# Tuning a minibinder against anthranilate synthase

Anthranilate synthase catalyzes the first committed step of tryptophan biosynthesis. The target here was a bacterial sequence that may represent only one domain of the enzyme. Its site consisted mostly of loops, with a mixture of aromatic rings, charged groups and exposed backbone.

Target sequence: MLLMIDNYDSFTYNLVHLFEELGAEVRVFRNDAITVEEAEALAPTQLVISPGPGRPTDAGISVELIRRLGPHVPTLGVCLGHQAIVEAFGGEVGQAKALLHGKASPVEHDGKGVFRGLPIPLEAARYHSLAALQIPEELEVTARTQDGEVMGVRHRKLPIEGVQFHPESVLTPLGPDLARNFLA

Starting binder, 69 residues: QKDPYSEEHQKEIVDAHNKIYEKDGIRASMTVERKPLPDGKSYLLHVTDSLYDEDGNLLMQREDYYIEQ

Predicted starting complex, target first:
């Protein structure tokens, strides 16, 4: 079962639908409707941390759950969830280089993990005012915009990846392929 | 998924966003426009999520589509 933490995301059903169309059994909990201990007891086979408003510190159990499950449960963080991964390992999140209003950007990536077999650059939807400013040693940068904005991270040892962009958006045409790579 | 993006759900999202953005003077808005599809059972949802500053200027907007069955 894929456990999804919903950070009160306006498009949670689009993210759920993305994984359900690929055959995942998705269970969704708001970030304040389940404890870390309860989430662990569900014994999920994947963890997804959704987009949402504000900063990682506004995202309920998200950061702690990444730390507790990420060492052995394949984990994907999307937008705010990506930022929660950065903070979980001691990085910094702050104001992005550009404020984007529903705009797709070409994203350069490393062709590994969730990016396996995807074109370089990848067209990706961006809806964020915050971004990773300092990436901790345990994470590697896996994707960037041309102007250097961090668009993805991967933990060097643990099964944890994050993307700053929105694979569930109609403006990310290959989002289903990225999601398939995560489930594989 | 009986009734995703219901008016109650929209209110919960907007209230949560407004609470988080209160200190920054930012106001959230969410709209859902439903169009029935020809099968008589499904709807095409046009979902819009917007942020405004204290003067009412648009700061950020996302639009997307969902098929409600």
């Amino acid at each position: 079962m894929l456990l999804m933490i919903d950070n009160y995301d306006s498009f949670t059903y689009n993210l759920v639908h993305l994984f359900e169309e690929l055959g995942a059994e998705v269970r969704v909990f708001r970030n304040d409707a389940i404890t870390v201990e309860e989430a662990e007891a569900l014994a999920p086979t994947q963890l997804v941390i959704s987009p949402g408003p504000g900063r990682p510190t506004d995202a309920g159990i998200s950061v702690e759950l990444i730390r507790r499950l990420g060492p052995h449960v394949p984990t994907l963080g999307v937008c705010l969830g990506h930022q929660a991964i950065v903070e979980a390992f001691g990085g910094e999140v702050g104001q992005a280089k550009a404020l984007l209003h529903g705009k797709a950007s070409p994203v350069e990536h490393d062709g590994k993990g969730v990016f396996r077999g995807l074109p370089i650059p990848l067209e990706a939807a961006r809806y964020h005012s915050l971004a990773a400013l300092q990436i901790p040693e345990e994470l590697e940068v896996t994707a960037r915009t041309q102007d250097g904005e961090v668009m993805g991270v991967r933990h060097r040892k643990l099964p944890i990846e994050g993307v700053q962009f929105h694979p569930e958006s109609v403006l990310t045409p290959l989002g289903p392929d990225l999601a398939r790579n995560f489930l594989a | 998924q009986k009734d995703p993006y219901s008016e109650e759900h929209q209110k919960e999202i907007v209230d949560a966003h407004n609470k988080i953005y209160e200190k920054d003077g930012i106001r959230a808005s969410m709209t859902v426009e439903r169009k029935p599809l020809p099968d008589g059972k499904s709807y095409l949802l046009h979902v819009t999520d917007s942020l405004y500053d204290e003067d009412g200027n648009l700061l950020m907007q996302r639009e997307d589509y969902y098929i409600e069955q």

The binder's first helix lay along the target's Tyr8, Arg30 and Pro53. Its first and second strands covered the target's Ser10 and Phe11, and its third strand ran from the target's His101 to Asn14.

Each mutant was built on the working design, meaning the best binder found up to that point. All structures and effects described here were model predictions, and none was tested experimentally.

## The first helix and the edge beside the target's His101

The first mutant combined Y5F and M60S, and predicted binding went down. Phe5, in the binder's opening loop, still rested on the target's Tyr13 but lacked the hydroxyl to hydrogen-bond with Asn14. On the third strand, the short Ser60 gave up methionine's packing against the target's His128 and Ser129, along with a backbone hydrogen bond to His101. Either swap could have been responsible, and neither was kept.

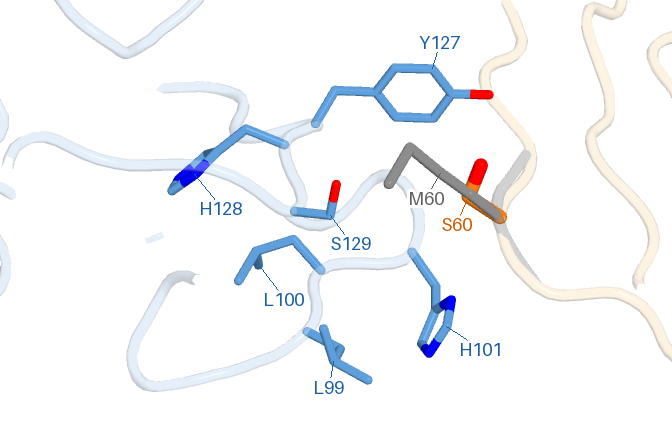
M60S, with the old side chain in gray, the new one in orange, and target residues including His101, His128 and Ser129 in blue. Dashes in these pictures mark polar contacts in a single prediction; only those that persist from model to model count as bonds in the text.

Carrying H17Q, the binder was predicted to attach more firmly. Like histidine, glutamine at this helix position hydrogen-bonded to the backbone of the target's Tyr8 and lay against Pro53, but it also bonded to Ser10. Its flexible amide, both donor and acceptor, probably suited this polar loop better. Elsewhere, the binder's Lys23 gained a salt bridge to the target's Asp58, while some other helix contacts lapsed. This mutant became the working design.

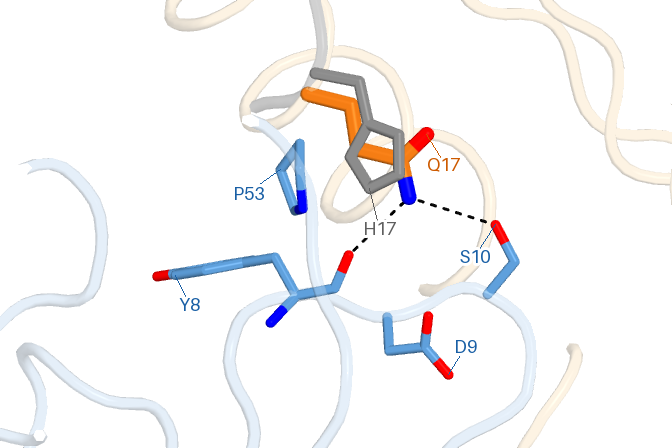
H17Q beside the target's Tyr8, Asp9, Ser10 and Pro53.

With L59D, modelled binding deteriorated sharply relative to the working design. The binder's Leu59, on the third strand, had made a backbone hydrogen bond to the target's His101. Aspartate has the same backbone groups but favors strands less, so it may have unsettled that edge. The mutant could not be placed reliably on the target, which left this explanation tentative.

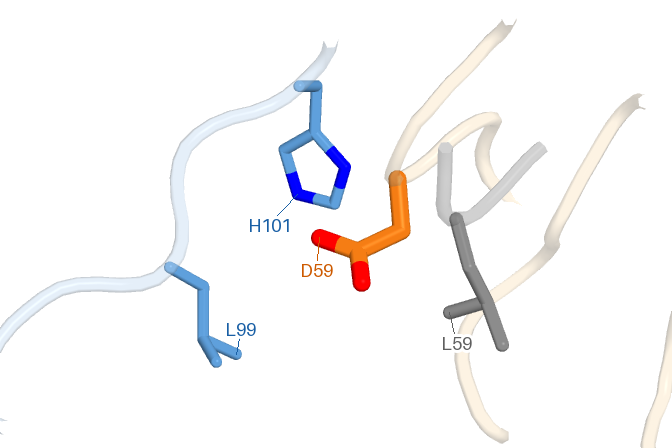
L59D, overlaid on the earlier design's pose, near the target's Leu99 and His101.

In the presence of I13G, computed binding appeared greatly diminished. The binder's Ile13 had leaned on the target's Ser10, and again no dependable bound arrangement emerged. Glycine removes the side chain and tends to loosen helices, and either effect could have mattered.

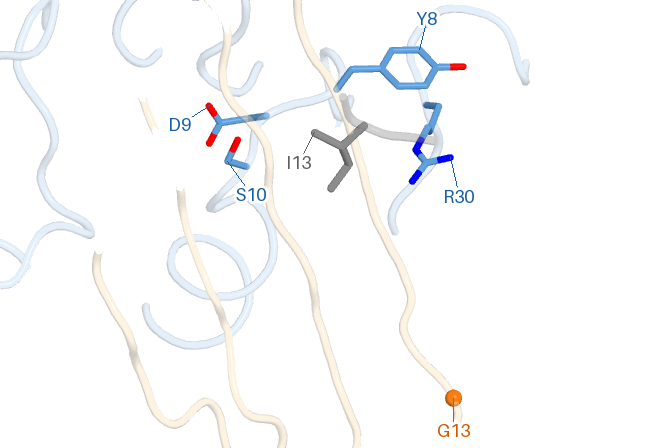
I13G, overlaid on the earlier design's pose, near the target's Tyr8, Ser10 and Arg30.

## Around the target's Arg30 and Phe11

When H9N and Q61E were made together, predicted binding went up. In the helix, Asn9 only grazed the target's Arg30, to which histidine had hydrogen-bonded. On the third strand, Glu61 stayed as peripheral as glutamine had been, and the binder's Tyr5 lost its bond to the target's Asn14. The contacts did not explain the gain, but both swaps were carried forward.

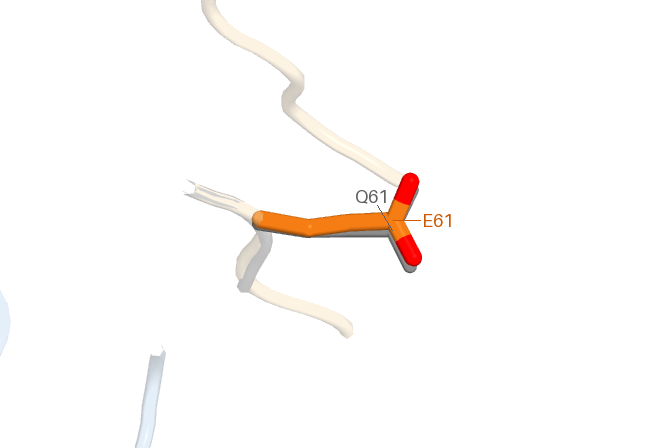
Q61E, with no target residue near enough to be drawn.

With N9R and Y65M, the binder was expected to hold less firmly. Its new Arg9 put a positive charge near the target's Arg30, a likely source of repulsion. On the third strand, Met65 lost tyrosine's backbone hydrogen bond to the target's Asn14, although the binder's Tyr5 regained a bond there. The effects could not be separated.

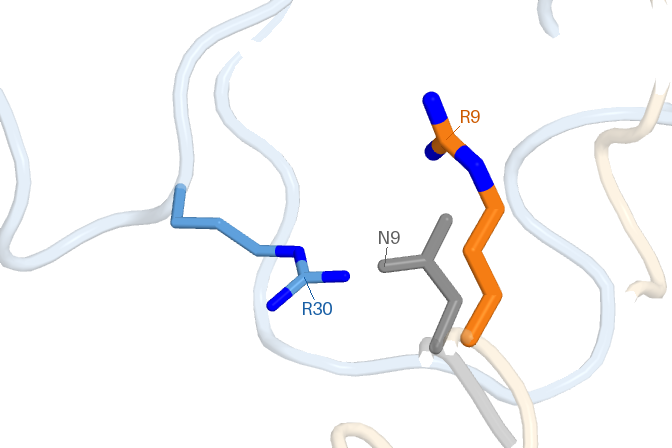
N9R next to the target's Arg30.

Next came M30F and V47A: modelled binding fell far below that of the working design. On the first and second strands, Phe30 still met the target's Ser10 and Ala47 still met the target's Phe11. Farther away, however, the binder's Tyr5, Asp64 and Tyr65 lost hydrogen bonds to the target. Enlarging one side chain while shrinking the other may have changed how the sheet sat.

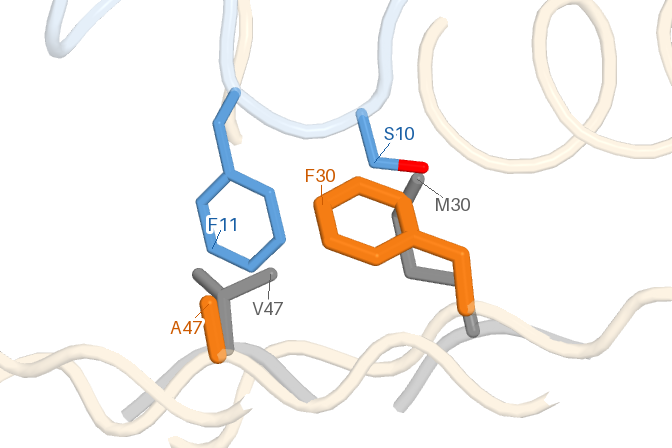
M30F and V47A with the target's Ser10 and Phe11.

## Along the third strand

With R62A alone, binding appeared diminished in the model. The binder's Arg62 had formed a salt bridge with the target's Glu168 and a hydrogen bond with His166. Alanine kept contact with the target's Phe11 and Tyr127 but offered no polar group, suggesting that arginine's long reach and charged tip were useful here.

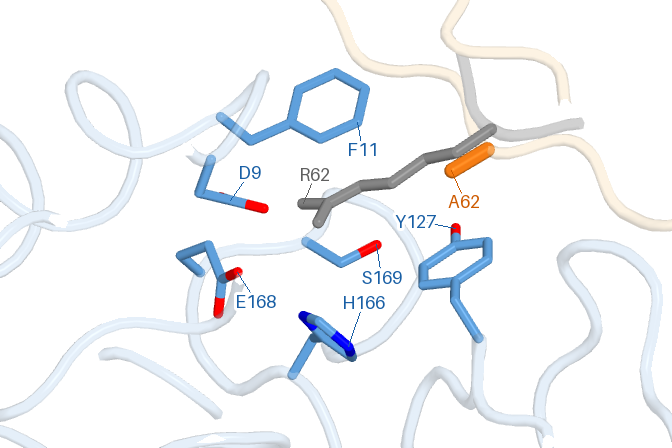
R62A among the target's Phe11, Tyr127, His166 and Glu168.

The pair D3K and D64N sent predicted binding up. Position 3, in the binder's opening loop, made no lasting contact before or after. Asn64 stayed against the target's Phe11, added contact with Asn14, and hydrogen-bonded to the backbone of Glu168 instead of Val170. Meanwhile, the binder's Arg62 traded its bonds to the target's His166 and Glu168 for a salt bridge with Asp9. A neutral amide plausibly suited this acidic neighborhood, though D3K could also have helped through overall charge. Both swaps joined the working design.

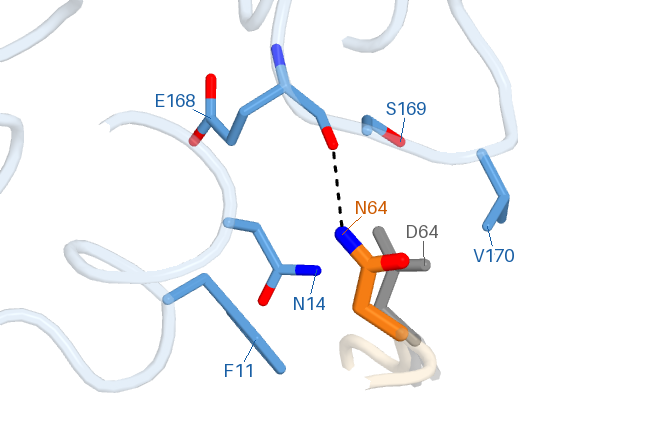
D64N with the target's Phe11, Asn14, Glu168 and Val170.

Carrying R62D and N64Q, the binder was predicted to attach much less firmly. Asp62 hydrogen-bonded to the target's Tyr127 but forfeited the bridge to Asp9 and brought negative charge into an acidic area. The longer Gln64 missed the backbone of the target's Glu168, and the binder's Leu59 lost its bond to the target's His101. Both swaps may have contributed.

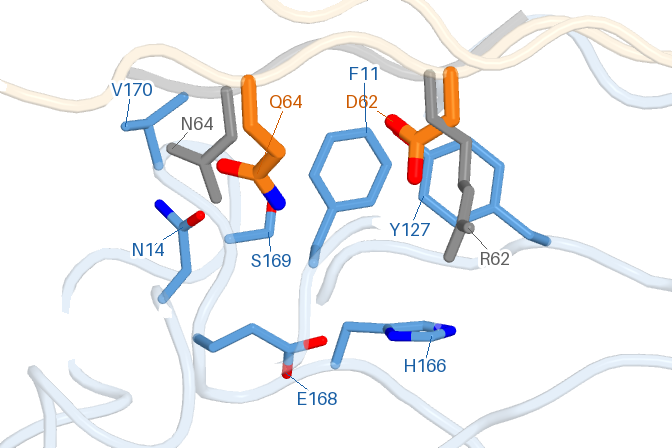
R62D and N64Q near the target's Phe11, Tyr127, Glu168 and Ser169.

N64S came on its own, and computed binding weakened relative to the working design. Serine touched the target's Phe11 and hydrogen-bonded to Asn14, but no longer bonded to the Glu168 backbone. A hydrogen bond to a different partner apparently could not replace what asparagine had supplied.

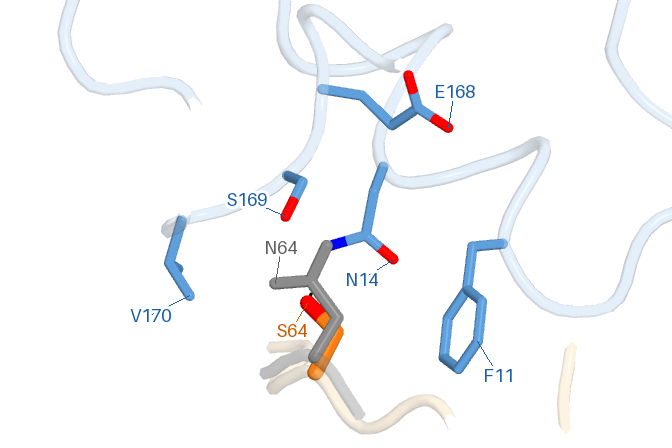
N64S beside the target's Phe11, Asn14 and Glu168.

In the presence of E61D and N64T, predicted binding also appeared reduced. Asp61 lost glutamate's faint contact with the target's Gly102 and Tyr127. Thr64 kept its packing but, like serine, bonded to the target's Asn14 in place of the Glu168 backbone. That resemblance pointed to position 64 without ruling out E61D.

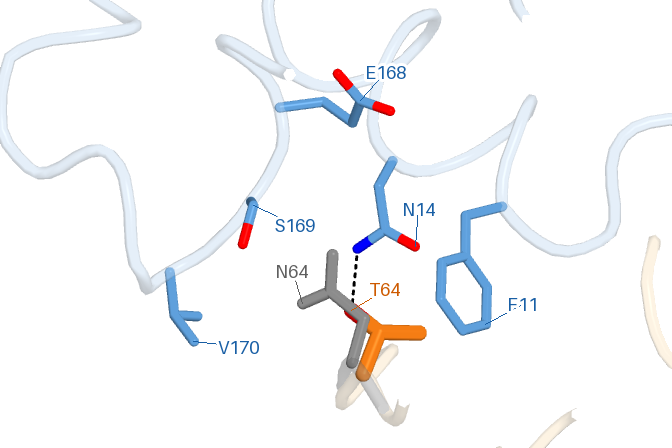
N64T beside the target's Phe11, Asn14 and Glu168.

With E61F, modelled binding stayed about where it was. Phenylalanine, like glutamate, merely brushed the target's Gly102 and Tyr127, probably too lightly for the very different chemistry to matter. The working design kept Glu61.

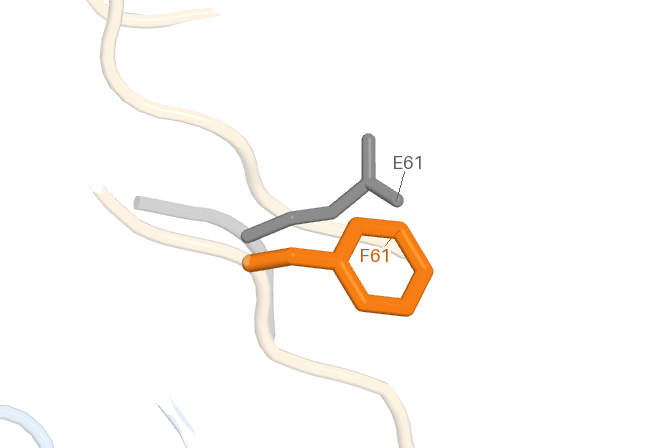
E61F, with no target residue close enough to appear.

## Around the target's loop from Tyr8 to Phe11

Bearing D49T and Y65H, the binder was expected to attach with roughly equal firmness. On the second strand, Thr49 reproduced aspartate's hydrogen bond to the target's Ser10 and its packing against Ser10 and Phe11. His65 preserved the backbone bond to the target's Asn14, and the binder's Arg62 regained a salt bridge with the target's Glu168. The new side chains seemed to do the old jobs, and neither was adopted.

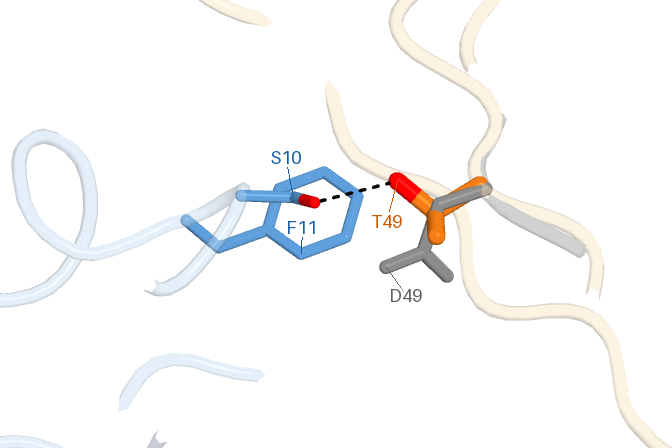
D49T with the target's Ser10 and Phe11.

P4I and N64V followed: predicted binding deteriorated greatly against the working design. Ile4, in the opening loop, rested on the target's Tyr13 as proline had. Val64 still touched the target's Phe11, but its nonpolar side chain could not bond to the Glu168 backbone. The binder's Tyr65 also lost its bond to the target's Asn14, though the binder's Tyr66 gained one. Losing the amide was a plausible cause, but P4I may have shared the blame.

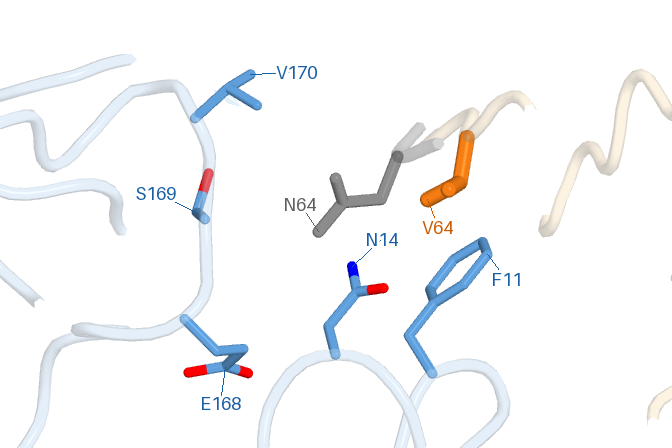
N64V near the target's Phe11, Asn14 and Glu168.

With I13F and V47G present, binding appeared much diminished in the model. Where isoleucine had only skimmed the surface, Phe13 pressed against the target's Tyr8, Asp9, Ser10 and Pro53, while Gly47 nearly lost contact with the target's Phe11. The binder shifted, and its Gln17 lost its hydrogen bonds to the loop. The added packing may have come at the expense of better-placed contacts.

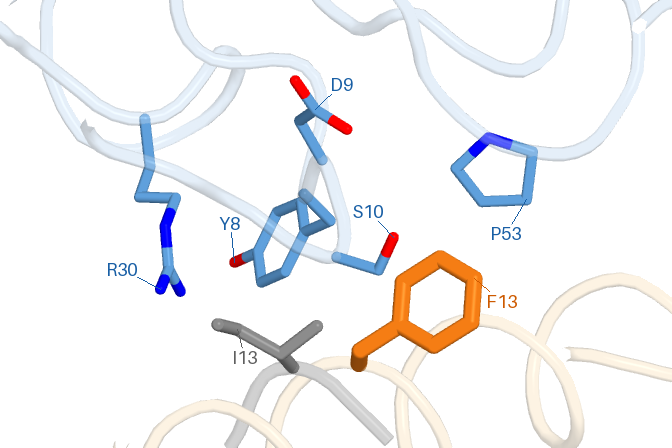
I13F among the target's Tyr8, Asp9, Ser10, Arg30 and Pro53.

Under Q17Y and R62W, computed binding went down steeply. Tyr17 bonded to the target's Asp9 instead of Tyr8 and Ser10. Trp62 lay against the target's Phe11 and Tyr127 but could not form arginine's salt bridge, and the binder's Lys23 lost its bridge to the target's Asp58. Taken together, the large rings seemed poor substitutes for flexible polar side chains.

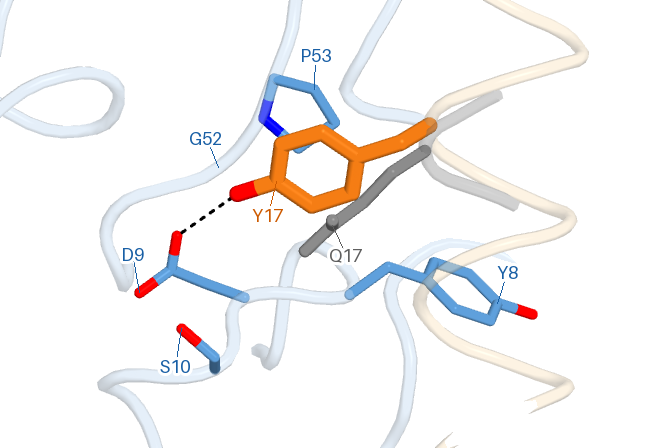
Q17Y beside the target's Tyr8, Asp9, Ser10 and Pro53.

Carrying V47Q and R62V, the binder was predicted to hold far less firmly. Gln47 kept contact with the target's Phe11 and added a hydrogen bond to the Ser10 backbone, while Val62 lost the bridge to the target's Asp9. The binder's Tyr5 and Leu59 lost hydrogen bonds too. The result fitted the other replacements of Arg62, though neither swap was isolated.

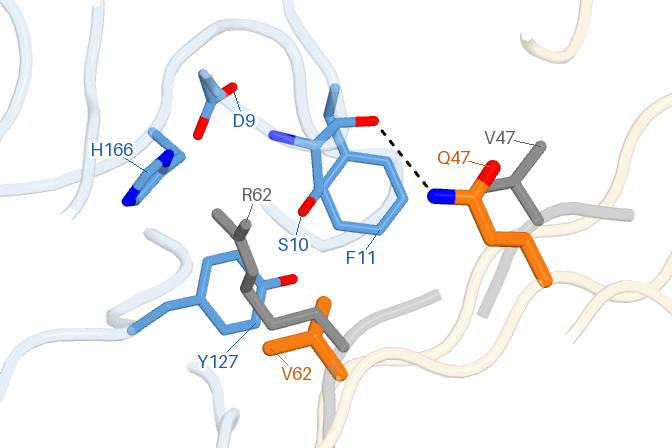
V47Q and R62V with the target's Asp9, Ser10, Phe11 and Tyr127.

## The interface as a whole

The best design overall carried D3K, H9N, H17Q, Q61E and D64N. It was predicted to bind far better than the starting binder, and its interface was modelled with confidence.

Final sequence: QKKPYSEENQKEIVDAQNKIYEKDGIRASMTVERKPLPDGKSYLLHVTDSLYDEDGNLLMERENYYIEQ

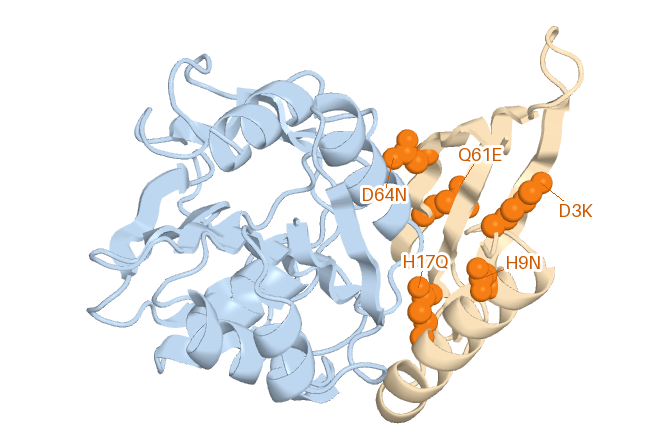
The final complex, with the target in pale blue, the binder in pale orange and the side chains that differ from the start as orange spheres.

The predictions favored well-placed polar groups at binder positions 17, 62 and 64. Glutamine at 17 linked the target's Tyr8 backbone and Ser10. Arginine at 62 lay against the target's Phe11 and Tyr127 while reaching a nearby acid. Asparagine at 64 offered an amide of suitable length for the backbone of the target's Glu168. Single swaps supported each of these choices.

Around them, the favored binder kept the hydrophobic Ile13, Met30 and Val47 near the target's Ser10 and Phe11, and a small hydrogen-bonding residue at 49. Backbone bonds from its Leu59 and Tyr65 held the third strand, and salt bridges from its Glu12, Lys23 and Asp24 tied the helix to the target's Arg30, Asp58 and Arg55. Binder position 61 accepted either glutamate or phenylalanine.

The predictions disfavored glycine at 13, aspartate at 59, and replacing Arg62 or Asn64. On the weaker evidence of paired swaps, they also argued against bulky rings at 13, 17 and 30, shrinking Val47 or making it polar, and placing positive charge beside the target's Arg30.